Shaping a minibinder against a deazaflavin-dependent oxidoreductase

The starting design was a 63-residue minibinder that laid three helices against the N-terminal helix and neighboring loop of its target, a deazaflavin-dependent oxidoreductase (nitroreductase family) from Gammaproteobacteria. All the complexes here were modeled, and every binding outcome is a prediction, not a measurement.

Target sequence: MADWQWVTRIHKAVFKATDGRLGGSLMGIPMVMMHTIGAKSGETRSIPVACYPHPEGLLVLASNNGGPKMPAWYYNMRAHPEFDIQFKREKRRVRAEQISEQERLQYWDAMSEINPRIVHYWHNAQAEHNRQIPVILLRTLEVLS

Starting binder: LSPEDRSKIIYGLKHLVAYYNLDESPDEAFDWLAEEIGDPDVMRRVASLLDDDDFDADDYDFN

Backbone model:
Amino acid sequence: MADWQWVTRIHKAVFKATDGRLGGSLMGIPMVMMHTIGAKSGETRSIPVACYPHPEGLLVLASNNGGPKMPAWYYNMRAHPEFDIQFKREKRRVRAEQISEQERLQYWDAMSEINPRIVHYWHNAQAEHNRQIPVILLRTLEVLS
Amino acid sequence: LSPEDRSKIIYGLKHLVAYYNLDESPDEAFDWLAEEIGDPDVMRRVASLLDDDDFDADDYDFN
């Protein structure tokens, strides 16, 4: 059984050690490194998350693997919605914003084709925990390098 | 690459293989990663980062 914490650790380690060459798209699922700002601490909190294309940036899901609680980075981005990300070798300043249900439905099929597991997360969050998973646009403000 | 470093990387890859439901065994995933990286110094850095990185597990807190 997968331990999500260890999945995060191995992704982060490979991404950092290769300066973004690997870990940014492992096994066909693209990943983004988010450098969020801790809601309480103010310190940078770095986490790799699966991401999906959007004309104005990248989409990410606050799925917490379908669990009952939002991931901690969801609260961090609500407190500090502007932060840096790295997608592959490209570093960006972004503004995080939750998209509407109408916009989620517009992108959902394409996202599900890239990562079919999100359908399972969505169903489990609703059925088991009465939770709708927020879908977040990481809108590019500036390409930094 | 020391046996400790190899074992640590394989342990992380076991969870990655399970998470993505990959066909590879953890040992096969290691061979793939080592080939893709191609540099044993980078592989040692992966192992070092697994030791030194203080992931805030509470920030991901669905356990």
């Amino acid at each position: 059984m997968a331990d999500w914490q260890w999945v995060t650790r191995i992704h982060k380690a490979v991404f950092k050690a290769t300066d973004g060459r690997l870990g940014g798209s492992l096994m066909g699922i693209p990943m983004v490194m988010m450098h969020t700002i801790g809601a309480k601490s103010g310190e940078t909190r770095s986490i790799p998350v699966a991401c999906y294309p959007h004309p104005e940036g990248l989409l990410v899901l606050a799925s917490n693997n379908g669990g009952p609680k939002m991931p901690a980075w969801y609260y961090n981005m609500r407190a500090h919605p502007e932060f840096d990300i790295q997608f592959k070798r490209e570093k960006r300043r972004v503004r995080a914003e939750q998209i509407s249900e109408q916009e989620r439905l517009q992108y959902w099929d394409a996202m599900s084709e890239i990562n079919p597991r999100i359908v399972h997360y969505w169903h489990n969050a609703q059925a088991e925990h009465n939770r709708q998973i927020p879908v977040i646009l990481l809108r590019t403000l500036e390409v930094l390098s | 690459l020391s046996p400790e470093d190899r074992s640590k990387i394989i342990y992380g890859l076991k969870h990655l293989v399970a998470y993505y439901n990959l066909d590879e065994s953890p040992d096969e995933a290691f061979d793939w990663l080592a080939e893709e990286i191609g540099d044993p110094d980078v592989m040692r850095r992966v192992a070092s980062l697994l030791d030194d990185d203080d992931f805030d597990a509470d920030d991901y807190d669905f356990n």

The binder's first helix covered target W6, V7 and I10, its second reached target L22 and L26, and its third lay along target A13, V14 and A17. An acidic tail containing a fourth helix extended to target R45. Each variant below made one or more swaps in the parent sequence, meaning the best binder up to that point.

1. L16N replaced a leucine resting on target I10, and F62L changed a tail residue with no steady partner. Engineered into the parent sequence, the pair loosened predicted binding. No reliable pose emerged. A polar amide may suit I10 poorly, though neither swap was tested alone.

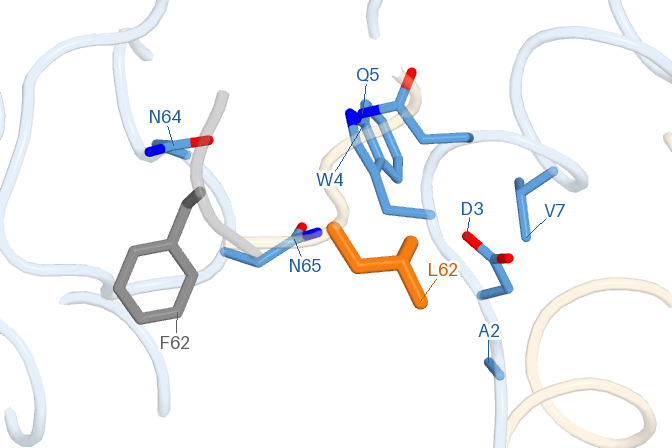
F62L overlaid on the earlier pose, with the old side chain gray, the new one orange, and target residues including W4, N64 and N65 blue. The close-ups each come from a single predicted structure, whose polar contacts are dashed; the text counts only contacts that most of the models share.

2. N21G altered a loop residue with no lasting contact, while V46I enlarged a third-helix valine touching target V14. The variant was predicted to be about as able to bind, and was not kept. The isoleucine also reached target A13 and A17, and the glycine grazed target R117, but contacts lost elsewhere may have offset any gain.

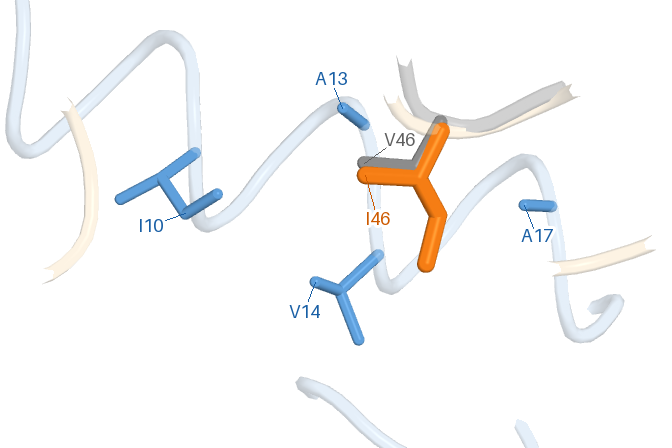
V46I beside target I10, A13, V14 and A17.

3. A18E and Y20F changed first-helix residues, the alanine touching target A2 and the tyrosine meeting target I29 and hydrogen-bonding to target H11. In the tail, Y60T replaced a tyrosine on target Q5, and F62W an unengaged phenylalanine. Following these swaps, the modeled complex was far more stable, and all four were kept. Binder F20 settled on target L26 and M27, and W62 found target Y75, while E18 and T60 made little contact. Better placement of the aromatic rings plausibly helped, but the credit cannot be divided.

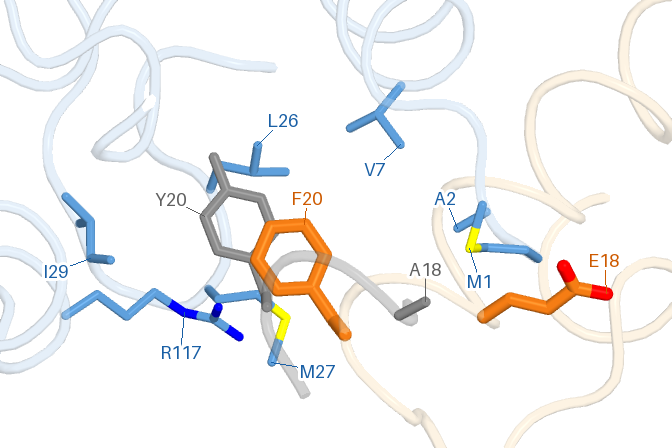
Y20F and A18E with target M1, A2, L26 and M27.

4. Next came L50Y, at a third-helix leucine nestled against target R9, I10 and A13, and D58Y, at a tail aspartate skimming target A72. Predicted binding was greatly diminished, and the binder could not be placed reliably. Tyrosine may have been too bulky for the leucine's site, although D58Y could also have contributed.

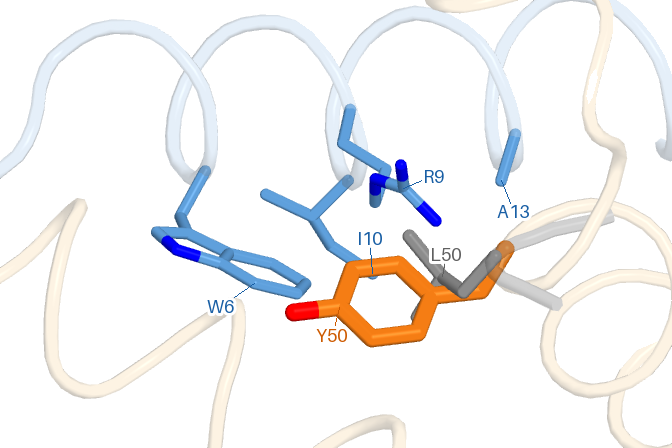
L50Y among target W6, R9, I10 and A13.

5. Y11T removed a ring lying on target W6, and V46G removed the side chain facing target V14. The predictions left this variant binding much less tightly, with no convincing pose. Glycine offers no side chain for packing and tends to destabilize helices, making V46G a reasonable but unproven suspect.

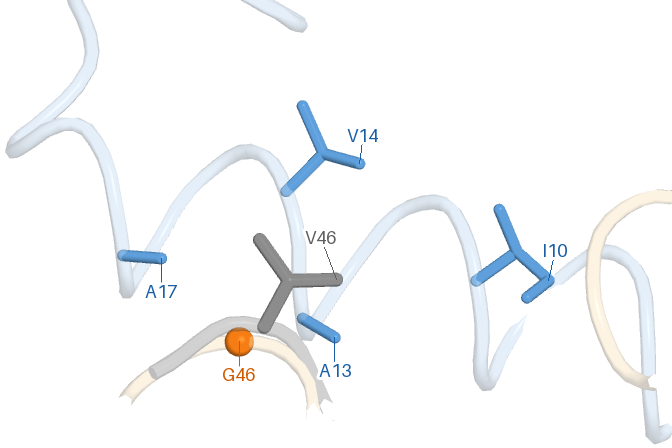
V46G opposite target I10, A13, V14 and A17.

6. Y19W enlarged a first-helix ring touching target A2, W4 and V7, while F20K replaced the ring on target L26 and M27. Built into the parent sequence, they sharply loosened predicted binding. The complex had no dependable arrangement. A charge on that greasy patch was probably costly, and tryptophan may have added crowding.

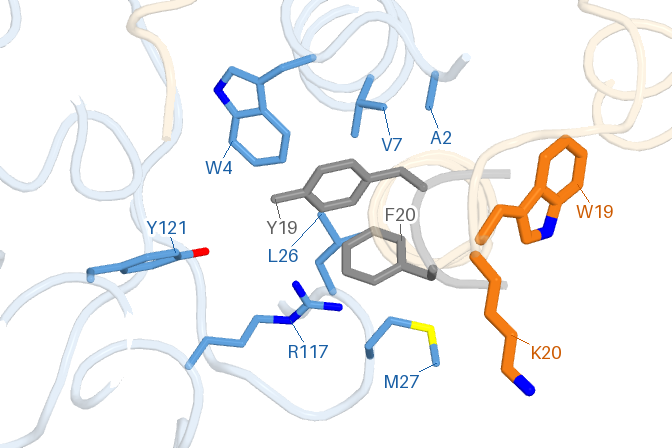
Y19W and F20K overlaid on the earlier pose, near target W4, V7, L26 and M27.

7. D61F replaced a tail aspartate that touched target G38 and formed a salt bridge with target R45. The variant was predicted to be better able to bind, and became the parent sequence. The phenylalanine reached target V7, L26 and M31, while binder D59 gained hydrogen bonds to the backbone of target A72 and W73. Burying a ring and rearranging the tail apparently outweighed the lost charge pair.

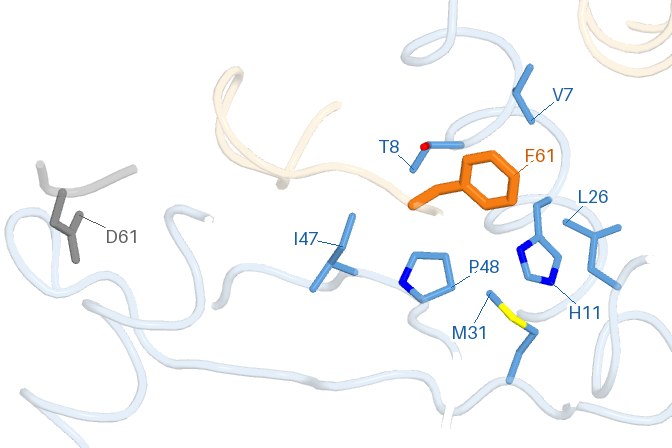
D61F near target V7, L26 and M31, with the old binder overlaid on the new pose.

8. I37V trimmed a second-helix residue touching target T18 and R21, and L49D put an acid where leucine met target A13, K16 and A17. With both swaps, the modeled complex was more stable, so they were carried forward. V37 kept its backbone hydrogen bond to target R21, and D49 still touched target A13. Binder D52 took over from D54 in pairing with target K16. Extra negative charge may suit this basic stretch, though the swaps were not separated.

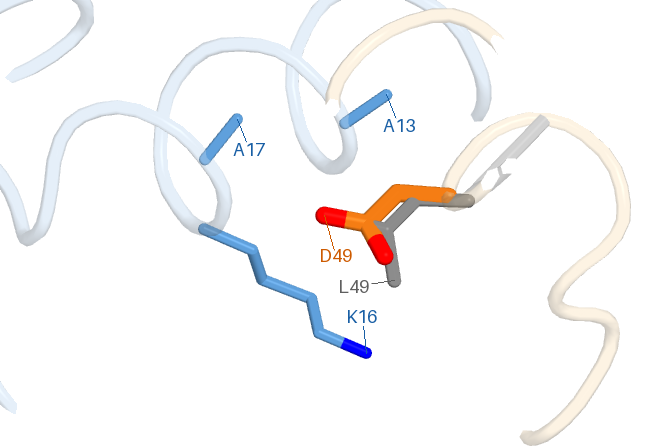
L49D beside target A13, K16 and A17.

9. Y11L replaced the tyrosine on target W6, and G12A added a methyl where glycine only brushed target W6 and I10. Predicted binding was enhanced, and both joined the parent sequence. Binder A12 now fitted against those two residues, while L11 had no steady partner. Alanine may have filled a small gap, and both new residues favor a helix.

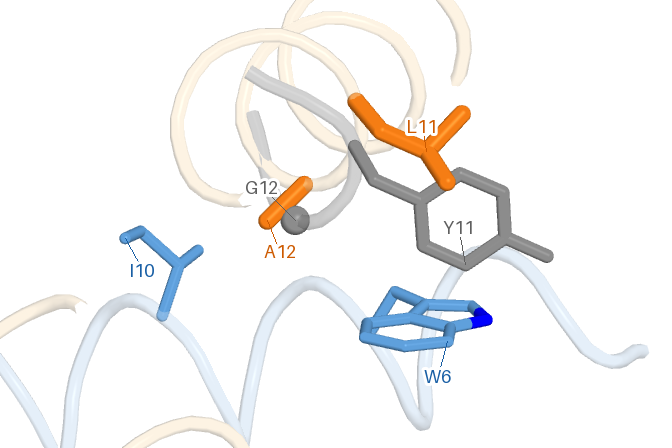
G12A and Y11L with target W6 and I10.

10. F20Y restored a hydroxyl to the ring sitting on target V7, L26 and M27. This was expected to leave the binder holding on far less tightly, and no trustworthy pose emerged. Tyrosine had been accommodated in the starting design, where it hydrogen-bonded to target H11. In this later setting, its hydroxyl may have been buried without a partner.

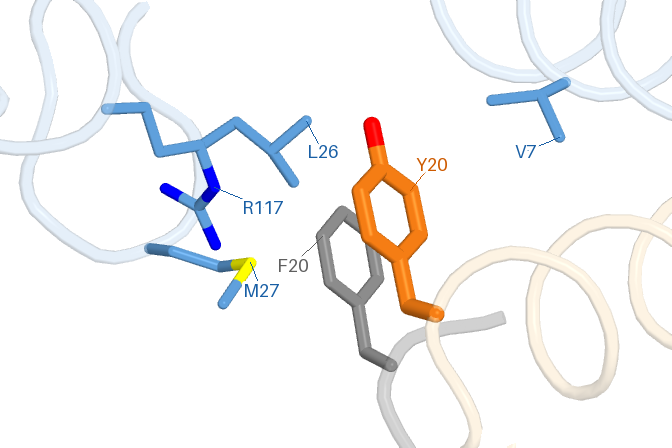
F20Y near target V7, L26, M27 and R117.

11. V42A shortened a third-helix valine on target A17, and N63Q lengthened the terminal residue, which lightly touched several residues around target N64 and W73. Introduced together, they loosened predicted binding. Q63 gained packing and a hydrogen bond to target W73, but A42 scarcely reached target A17. A gain at the chain's end perhaps could not repay lost packing between helices.

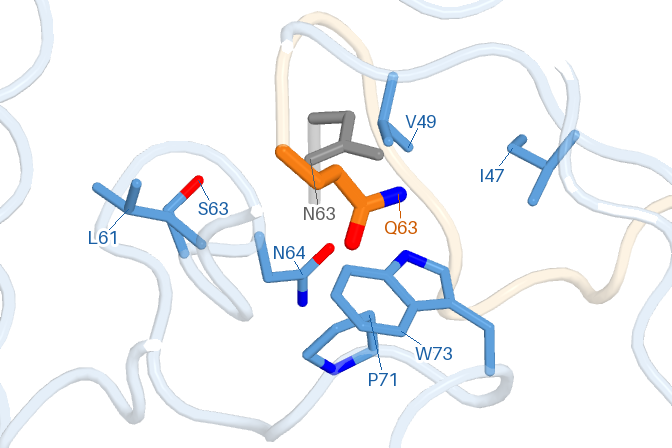
N63Q among target V49, N64, P71 and W73.

12. F61D returned aspartate to a tail position whose ring by then rested on target W4. The variant was predicted to be less able to bind. The aspartate only grazed target W4, P48 and N65, and new contacts elsewhere in the tail did not compensate. Swaps in both directions thus favored phenylalanine, probably because it could cover nonpolar surface.

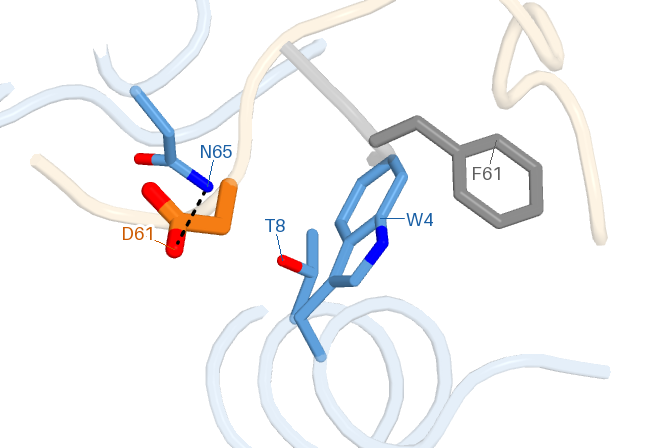
F61D near target W4, T8 and N65, with the old binder overlaid on the new pose.

13. W62Q replaced a tail tryptophan whose backbone hydrogen-bonded to target S63. Following the swap, the modeled complex was less stable. Glutamine also bonded to S63, but binder D53 lost its salt bridge with target R9, and D56 and D59 lost interactions with target A72. The large ring may have helped position the whole tail.

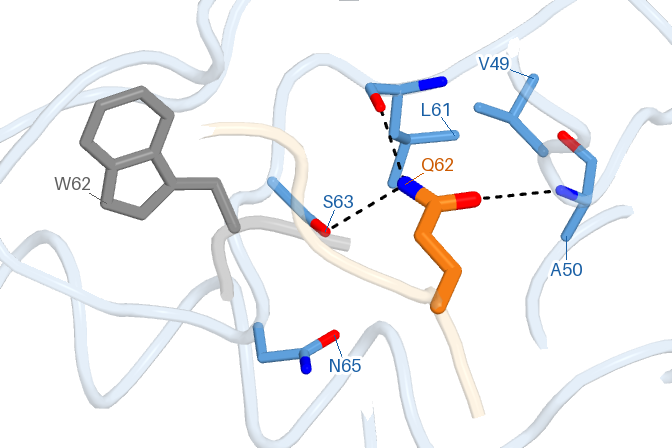
W62Q near target V49, L61 and S63, with the old binder overlaid on the new pose.

14. T60L was examined at a tail threonine lying against target W4. Predicted binding was greatly diminished. Leucine kept that contact and added target N64 and N65, so the contacts do not readily explain the loss. Touching more of the target was no guarantee of improvement.

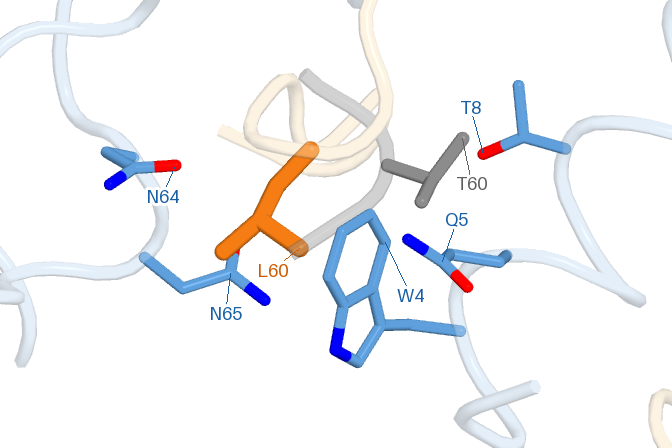
T60L beside target W4, N64 and N65.

15. L50F put a ring in place of the leucine on target R9, I10 and A13. In the prediction, it left the binder attached much less tightly. Phenylalanine met target W6 instead of A13, and binder D52 lost its salt bridge with target K16. Together with the earlier variant carrying L50Y, this suggested a site too snug for an aromatic ring.

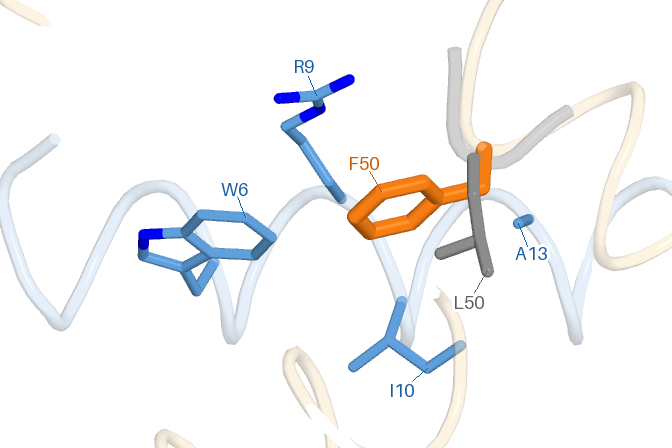
L50F among target W6, R9, I10 and A13.

16. D56W replaced an aspartate in the tail's loop that touched target A72. Placed in the parent sequence, it markedly loosened predicted binding. The pose shifted, with tryptophan lying on target T8, R9 and K12. Binder D54 lost its salt bridge to target K12, and D49 replaced D52 as the partner of target K16. The bulky ring likely pulled the acidic loop out of a better arrangement.

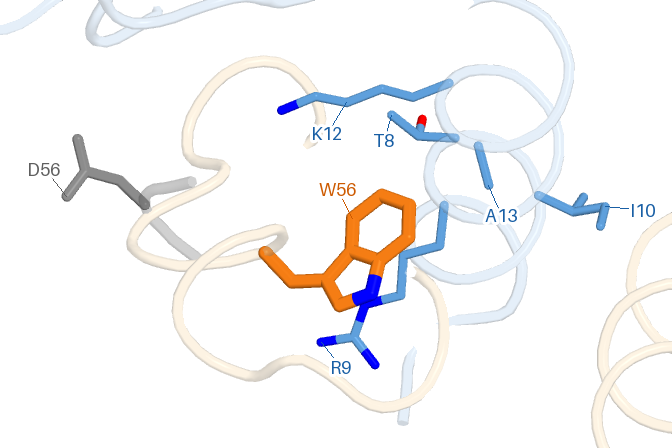
D56W near target T8, R9 and K12, with the old binder overlaid on the new pose.

17. E18D shortened an acid close to target D3, and Y19E replaced the ring on target D3, W4 and V7. The variant was predicted to be less able to bind. D18 made no steady contact, while E19 kept the tyrosine's neighbors but brought its own negative charge beside target D3. Repulsion and the loss of aromatic surface were plausible causes.

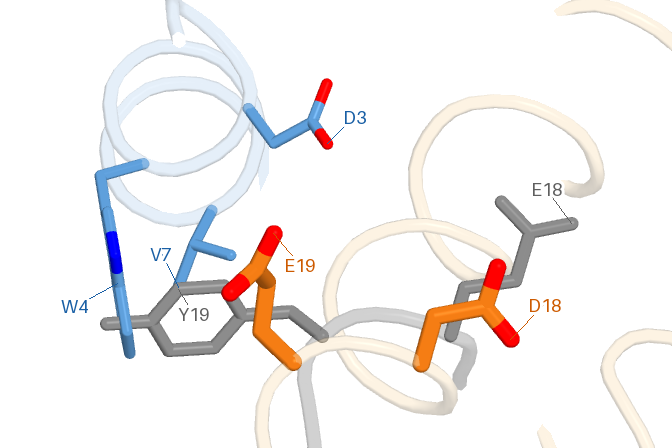
Y19E and E18D with target D3, W4 and V7.

The best design overall was variant 9, predicted to bind far better than the start and modeled with a confident interface. It carried Y11L, G12A, A18E, Y20F, I37V, L49D, Y60T, D61F and F62W.

Final binder: LSPEDRSKIILALKHLVEYFNLDESPDEAFDWLAEEVGDPDVMRRVASDLDDDDFDADDTFWN

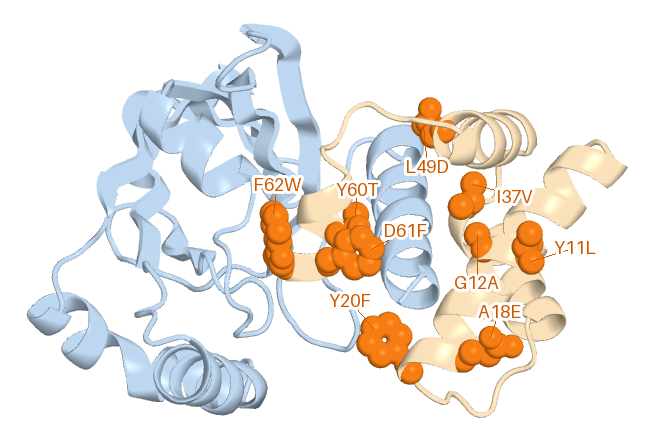
The whole final complex, with the target pale blue, the binder pale orange, and side chains that differ from the start as orange spheres.

For this target, the predictions favor a closely fitted nonpolar face along its N-terminal helix, bordered by acids. Single swaps give the firmest guidance: phenylalanine at binder position 20 against target V7, L26 and M27, leucine at 50 against target R9, I10 and A13, and D56, T60, F61 and W62 in the tail. The tail's partners varied between models, so its preferred residues are clearer than its exact placement.

Combined swaps more tentatively support alanine at binder position 12, tyrosine at 19, aspartate at 49, and branched nonpolar side chains at 42 and 46. In the final model, binder D52, D53 and D54 paired with target K16, R9 and K12, respectively. The predictions argue against a hydroxyl or charge at position 20, aromatic bulk at 50 or 56, leucine at 60, and polar replacements for the rings at 61 and 62. Less certainly, they also discourage shrinking the valines at 42 and 46 or putting an acid at 19, beside target D3.